The starting design is a helical minibinder of 64 residues, and it has no settled way of sitting on its target: the prediction cannot place it reliably. That target is SmtB, an HTH-type transcriptional repressor from Brevibacterium.

Target sequence: MRMARDAYPHLKFDDNGEPCIPDDLTDAQAIELTADIFKVLATPSRLRILLALSHSPLTVSELVLLTNLSQPLVSQHLRTLRNQRLVSVKRSGREAHYEVTDHHVTHIIQDALAHSAELCD

Starting binder sequence: SELVELIKTMTPEEQWELAKAMVRRLSPEQLDRILDELYKESDDDDAFMYMQTLQVAIKQAAAQ

In silico complex, binder last:
């Protein structure tokens, strides 16, 4: 009987002749959530907000100043980012600071920027 | 509250128009009281974010 491993020399197979599937490929929900993260990051104005927040927690007014985006656009992006769990809000009385919830997203953005800067050299 | 829930249905652009109308019609003291009640009734982060957006719009409208 021909084994599937003979047709696919770059794959690993278990003792039953089934391909060994890397664990990250078997989590369909995590893959879909990851794709959603990249969709969120594909908007330049939203990316600018995330980059500003990666340096420190900021208020809406500070984000408007730093990004030069309109207040309605900043507010809408913050709600989108919070709904995607990429940003959280820290309340202090009437004031709120927004911050990135996960350093993994910050690292993804920073790595992508570093790559892009190399292409511009 | 009913007002908090109404504000949560509004886009930032709609809240901007509301903020301008409020600044034209209400004193700073009345605005402060309304904001206090809105924040008091904002129990979750989502409601709070809508109130924060409205407060920023009010501050901007008052400064123009």
């Amino acid at each position: 009987m021909r084994m599937a491993r003979d047709a696919y020399p770059h794959l690993k197979f278990d003792d039953n002749g089934e391909p060994c599937i890397p664990d990250d490929l078997t989590d369909a929900q995590a893959i879909e959530l990851t794709a959603d993260i990249f969709k969120v990051l594909a908007t330049p104005s939203r990316l600018r907000i995330l980059l500003a927040l990666s340096h420190s927690p900021l208020t809406v007014s500070e984000l408007v100043l730093l990004t030069n985006l309109s207040q309605p656009l900043v507010s809408q992006h913050l709600r989108t980012l919070r709904n995607q769990r990429l940003v959280s809000v820290k309340r202090s009385g009437r004031e709120a600071h927004y911050e990135v919830t996960d350093h993994h997203v910050t690292h993804i953005i920073q790595d992508a920027l570093a790559h892009s800067a190399e292409l511009c050299d | 509250s009913e007002l908090v829930e109404l504000i949560k249905t509004m886009t930032p652009e709609e809240q901007w128009e509301l903020a301008k109308a409020m600044v034209r019609r209400l004193s700073p003291e009345q605005l402060d009281r309304i904001l206090d009640e809105l924040y008091k009734e904002s129990d979750d982060d989502d409601a709070f974010m809508y109130m924060q957006t409205l407060q920023v719009a009010i501050k901007q409208a008052a400064a123009q």

Every structure and effect on binding here is a computed estimate, presumably reasonable but never measured. Each mutant is made from the current lead, the best design so far, which at first is the starting design.

The first mutant changes Leu35 to Pro in the binder's third helix, and is predicted to associate with the target less readily than the current lead. Neither version can be placed reliably, so contacts cannot explain this. Proline lacks the backbone NH that a helix uses for hydrogen bonding, and may disturb the fold.

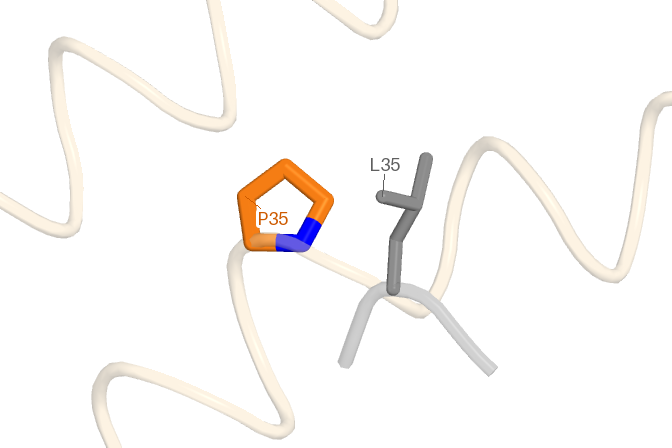
Leu35 to Pro, with the old binder laid onto the new pose, the old side chain gray and the new one orange; target residues are blue in close-ups, but none is near enough to draw here. Dashes in these pictures mark polar contacts in a single prediction; only those that persist from model to model count as bonds in the text.

Changing Ala57 to Asp, in the binder's fourth helix, reduces predicted affinity. The binder still has no definite position. Aspartate is charged and a poorer helix former than alanine, so the cost may lie within the binder itself.

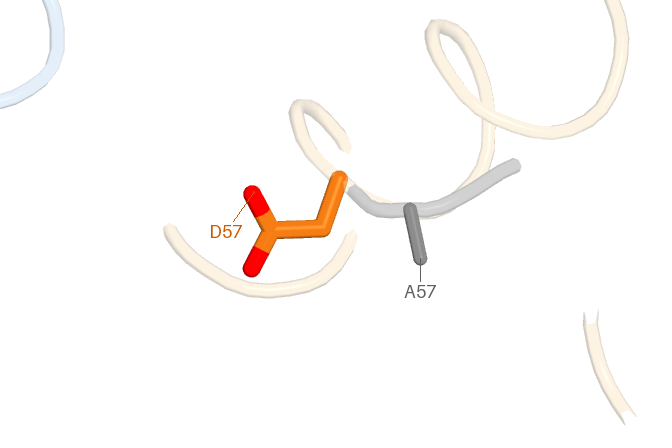
Ala57 to Asp, with the old binder overlaid on the new pose and no target residue near enough to show.

Pairing Leu35 to Ser in the third helix with Tyr50 to Asp in the fourth gives a computed loss in affinity. Again there are no dependable contacts to compare. Both mutations trade a large side chain for a small polar one, which could weaken packing, but their effects cannot be separated.

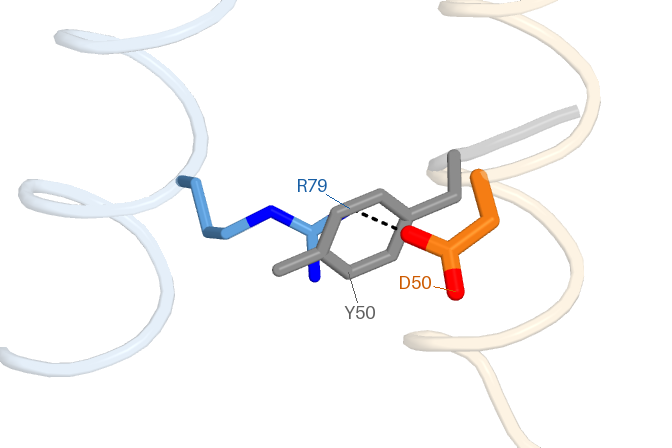
Tyr50 to Asp, shown with the target's Arg79.

With Tyr50 changed to Arg, the binder is expected to bind with about the same strength. It now takes a definite position, with Arg50 lying against the target's Arg79. This puts like charges close together, and their repulsion may offset what the packing offers. The starting design remains the lead.

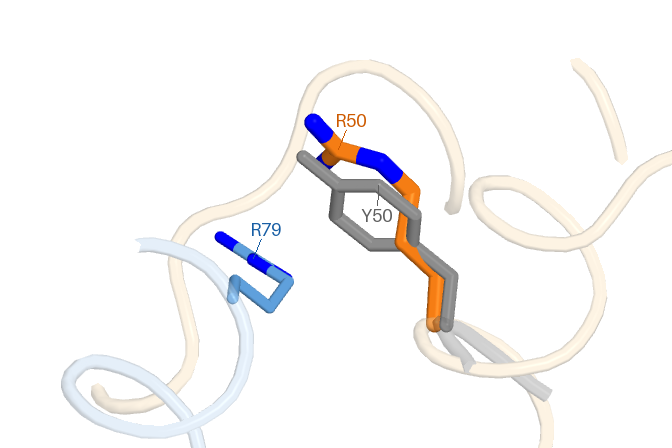
Tyr50 to Arg, with Arg79 of the target.

A mutant carrying Gln52 to Trp and Gln60 to Glu, both in the fourth helix, may well bind as tightly as the current lead, according to the prediction. The broad ring of Trp52 rests on the target's Arg94, Glu95 and Ala96, where a loop runs into a strand, while Glu60 finds no lasting partner. These contacts bring no clear net benefit, and neither mutation is kept.

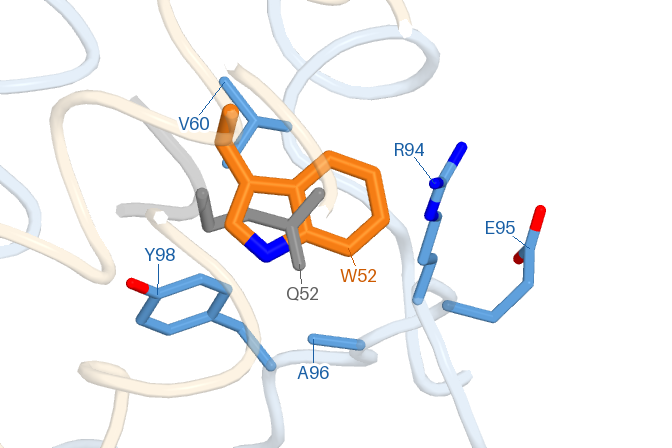
Gln52 to Trp, with target residues Val60, Arg94, Glu95, Ala96 and Tyr98.

The Asp36 to Glu mutant, altered in the third helix, performs better in the model than the current lead. The binder goes from an uncertain placement to a defined one, in which Glu36 only grazes the target's Arg94. A longer acidic side chain might reach toward that positive charge more easily, but so faint a contact explains little. This mutant becomes the lead.

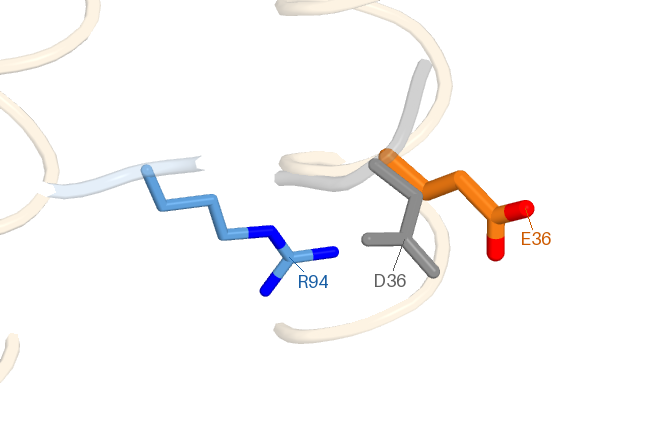
Asp36 to Glu, shown with the target's Arg94.

Changing Glu36 to Tyr together with Tyr50 to Glu yields a binder predicted to associate far less readily. In the lead, Glu36 brushes the target's Arg94 and Tyr50 leans on the target's Arg79; the mutant loses its defined position altogether. An acid near an arginine looks attractive on paper, but that does not save this pair, and either mutation could be responsible.

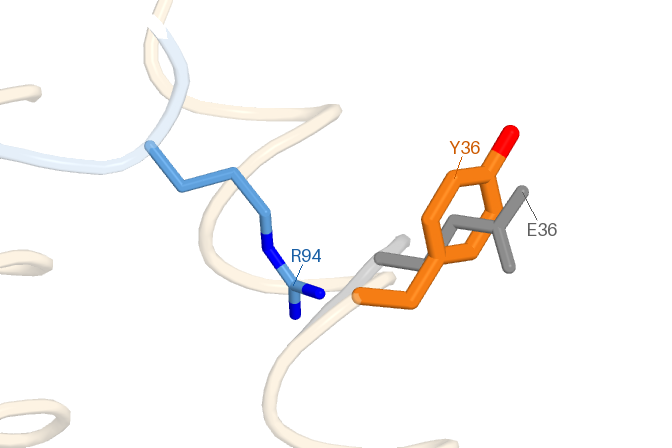
Glu36 to Tyr, with Arg94 of the target.

Together, Phe48 to Leu and Tyr50 to Phe, both in the fourth helix, greatly enhance predicted affinity. Phe48 spreads across the target's Val89, Arg91, Arg94, Glu95 and Ala96, whereas the smaller Leu48 sits on just the strand residues Val89 and Arg91. Phe50, lacking tyrosine's hydroxyl, gives up the contact with the target's Arg79 and makes no steady replacement.

The interface also shifts elsewhere. The binder's Trp16 meets the target's Gln71, while its Leu35 settles against the target's Arg94 and its Glu36 forms a salt bridge with that same arginine. The binder's Met10 loses a backbone hydrogen bond to the target's Arg79, and its Pro12 leaves the target's Ser75 and Gln76. The gain plausibly comes from this reseating, though neither mutation can be credited alone. Both are carried forward, along with Glu36.

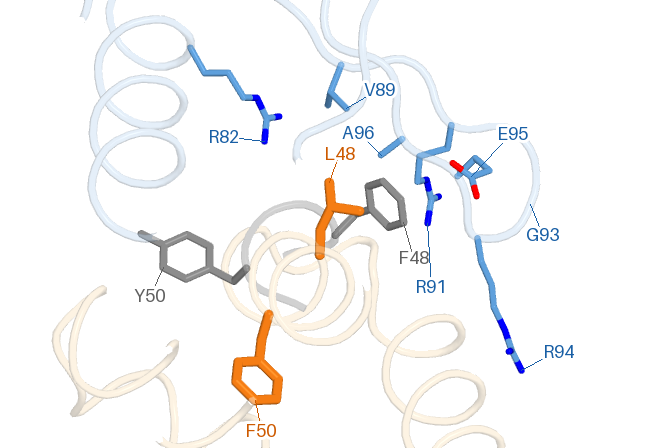
Phe48 to Leu and Tyr50 to Phe, with target residues including Val89, Arg91, Arg94, Glu95 and Ala96.

Asp45 to Gln, in the fourth helix, brings essentially no change in computed affinity. Asp45 forms a salt bridge with the target's Arg82, while neutral Gln45 only skims the target's Arg79, Arg82 and Asn83. The binder's Ser42 gains a backbone hydrogen bond to the target's Arg91, so the bridge may be either dispensable or compensated. The lead keeps Asp45.

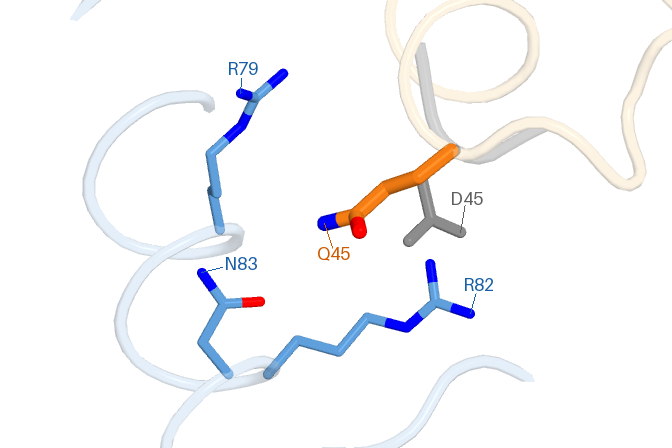
Asp45 to Gln, with the target's Arg79, Arg82 and Asn83.

Bearing Glu36 to Gln, the binder is expected to bind less strongly. Glutamine has nearly the shape of glutamate without the charge, and the salt bridge to the target's Arg94 fades to a glancing contact. The binder's Ser42 again gains its backbone bond to the target's Arg91, but that does not make up the difference. Negative charge seems useful here, and Glu36 stays.

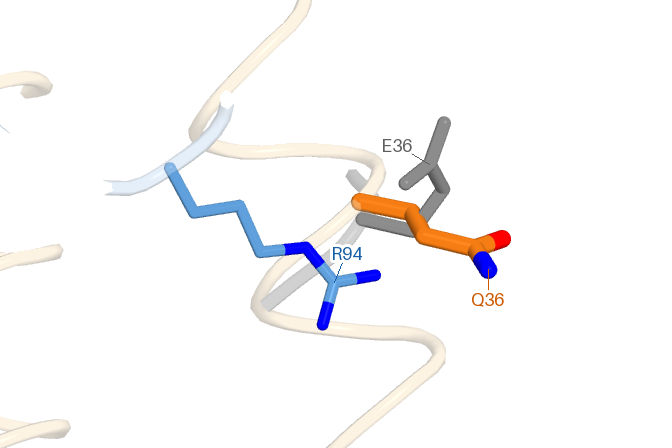
Glu36 to Gln, shown with the target's Arg94.

Taken alone, Gln55 to Arg in the fourth helix is predicted to make binding far less tight. Arg55 preserves glutamine's hydrogen bond to the backbone of the target's Arg94 and also presses against that residue. However, the binder's Asp32 loses its backbone hydrogen bond there, and its Leu35 and Met51 lose their packing, although its Met49 gains contact with the target's Leu78. A long, positive side chain probably disrupts the group of binder residues gathered around the target's arginine.

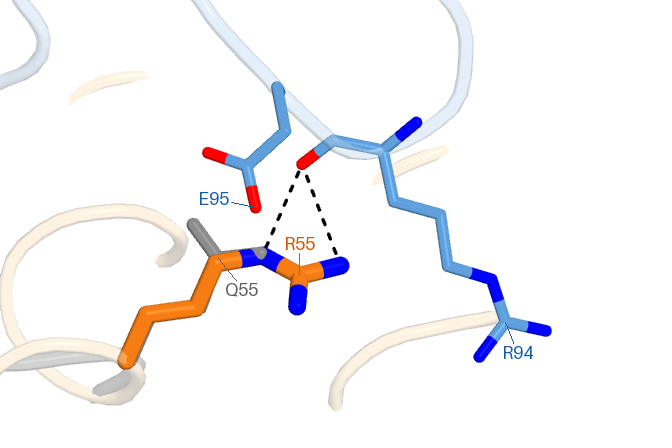
Gln55 to Arg, with Arg94 and Glu95 of the target.

The Asp46 to Glu mutant, also in the fourth helix, performs on par with the current lead in the model. Either acid forms a salt bridge with the target's Arg79, suggesting that this position tolerates a change in length. The binder's Gln15 gains a hydrogen bond to that arginine, while its Gln52 stops packing against the target's Tyr98. The mutation is not kept.

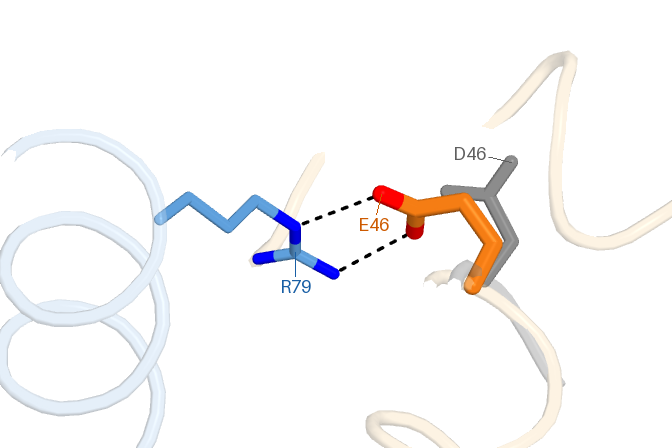
Asp46 to Glu, shown with the target's Arg79.

Changing Leu48 to Met gives a binder predicted to associate about as readily as the lead. Flexible methionine stays on the target's Arg91 but leaves its Val89. That arginine also loses a salt bridge with the binder's Asp43, and its hydrogen bond with the binder's Ser42 switches to a backbone one. Either hydrophobic side chain appears acceptable, and Leu48 remains.

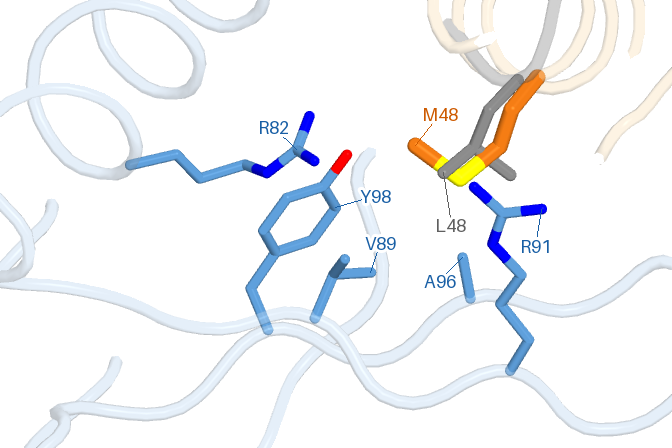
Leu48 to Met, with target residues Arg82, Val89, Arg91, Ala96 and Tyr98.

Glu36 to Asp, which restores the starting residue, enhances predicted affinity. The shorter acid gives up the salt bridge and scarcely reaches the target's Arg94, so its own contact does not explain the gain. Elsewhere, the binder's Ser42 gains a backbone hydrogen bond to the target's Arg91, its Met49 meets the target's Leu78, and its Gln52 leaves the target's Tyr98 and bonds to the backbone of the target's Arg94. The binder's Tyr39 loses its packing against that arginine.

Aspartate may keep a useful charge, which glutamine lacks, while letting its neighbors settle differently. The preference between the two acids has reversed now that the binder carries Leu48 and Phe50, which shows why an early mutation is worth retesting after an interface shifts. This mutant becomes the lead.

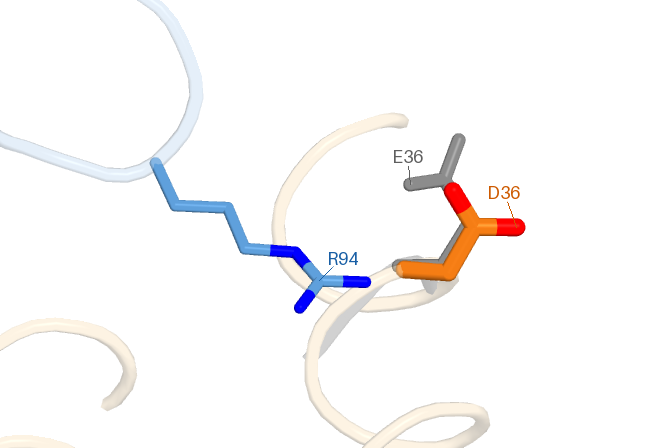
Glu36 to Asp, with Arg94 of the target.

Combining Asp45 to Glu with Gln52 to Glu gives a computed loss in affinity. Glu45 keeps the salt bridge to the target's Arg82 and adds one to its Arg79. Glu52 still lies against the target's Val60 and Ala96, but exchanges hydrogen bonds to the backbone of the target's Arg94 and Ala96 for packing and hydrogen bonding with its Tyr98. The binder's Met49 also moves from the target's Leu78 to its Arg79. Unlike glutamine, charged glutamate cannot donate a hydrogen bond to a backbone carbonyl, a plausible cause that this double mutant does not isolate.

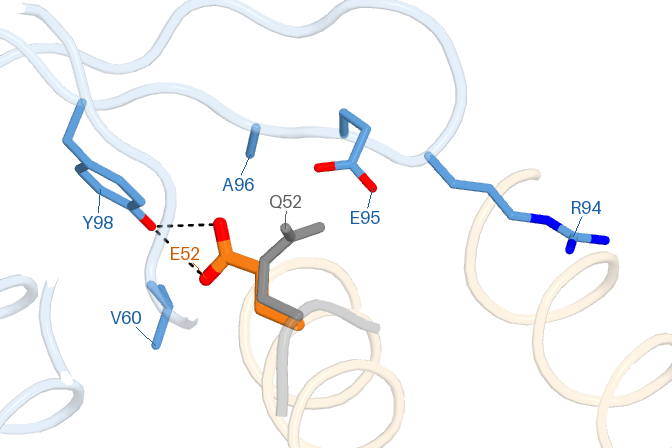
Gln52 to Glu, with the target's Val60, Arg94, Glu95, Ala96 and Tyr98.

Bearing Asp32 to Trp in the third helix and Gln55 to Arg in the fourth, the binder is expected to bind far less strongly. Asp32 holds the target's Arg94 by a salt bridge and a backbone hydrogen bond, whereas Trp32 has no stable partner. Arg55 pairs with the target's Glu95 in place of glutamine's contacts with Arg94. The binder's Leu35, Met51 and Gln52 also lose their hold on that arginine, though its Tyr39 regains contact. Since Arg55 is very costly on its own in an earlier lead, the tryptophan need not be the main cause.

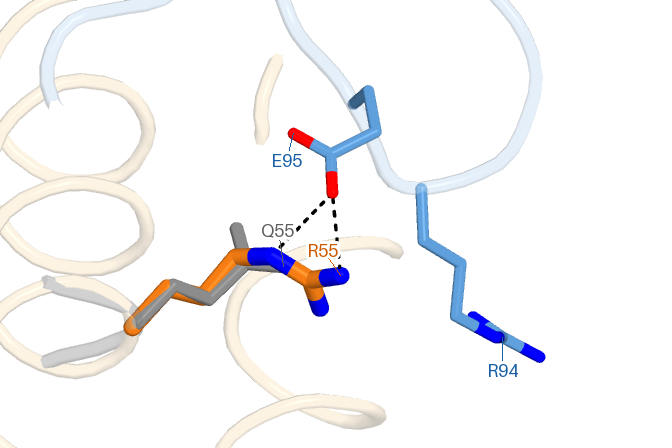
Gln55 to Arg, shown with target residues Arg94 and Glu95.

On its own, Ser42 to Trp, in the loop between the binder's third and fourth helices, may well loosen binding, by the model's estimate. Serine's backbone hydrogen bond to the target's Arg91 gives way to a large ring lying on the target's Arg91 and Ala96. The binder's Leu48 loses contact with that arginine, and its Met49 leaves the target's Leu78. The added bulk seems to displace existing packing, and Ser42 stays.

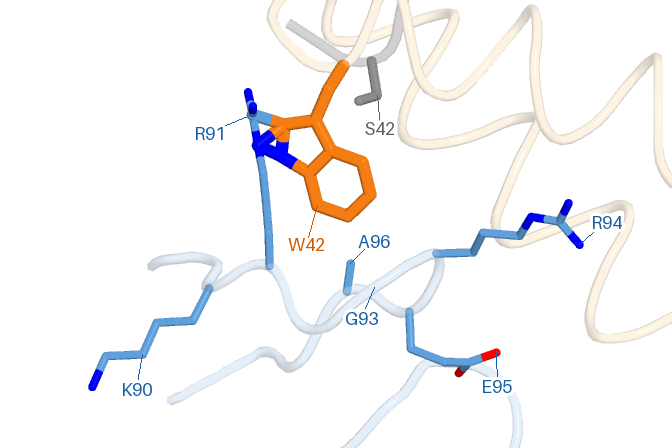
Ser42 to Trp, with the target's Lys90, Arg91, Gly93, Arg94, Glu95 and Ala96.

The best design overall differs from the start only by Phe48 to Leu and Tyr50 to Phe, since position 36 has returned to Asp. It is predicted to bind far better than the starting design, with a confidently modelled interface.

Final binder sequence: SELVELIKTMTPEEQWELAKAMVRRLSPEQLDRILDELYKESDDDDALMFMQTLQVAIKQAAAQ

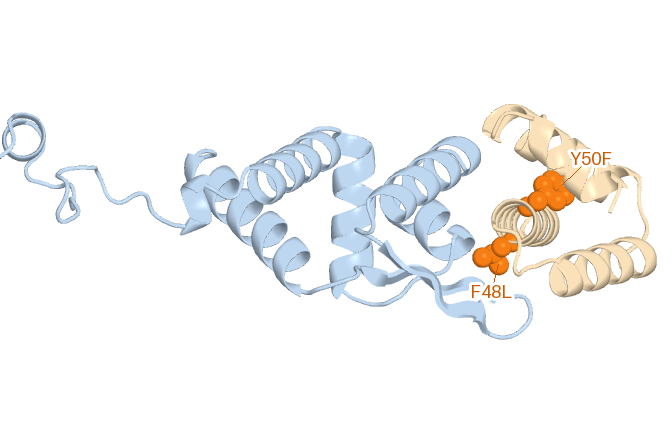
The whole final complex, with the target pale blue, the binder pale orange and the side chains that differ from the start as orange spheres.

The predictions favor a binder that surrounds the target's loop residue Arg94. On the binder, this takes an acid at 32 for a salt bridge, hydrophobic Leu35 and Met51 for packing, and neutral glutamines at 52 and 55 for hydrogen bonds to the target's backbone. At binder position 36 they favor an acid, with Asp preferred in the final setting. They also favor a medium-sized hydrophobic residue at 48, Leu or Met, against the target strand bearing Arg91, in combination with Phe at 50, and small serine over tryptophan at 42.

Around this center, the binder's Pro12, Glu13, Trp16, Met49, Thr53 and Val56 cover the target's helical surface, including Val60, Gln71, Pro72 and Leu78. Binder acids at 45 and 46 face the target's Arg82 and Arg79, with Gln tolerated at 45 and Glu at 46, while the binder's Lys59 pairs with the target's Glu95. The predictions disfavor arginine at binder position 55, bulk at 42, loss of the charge at 36, and helix-unfriendly choices such as Pro35 or Asp57. Above all, they disfavor adding a contact at the price of breaking up the network around the target's Arg94.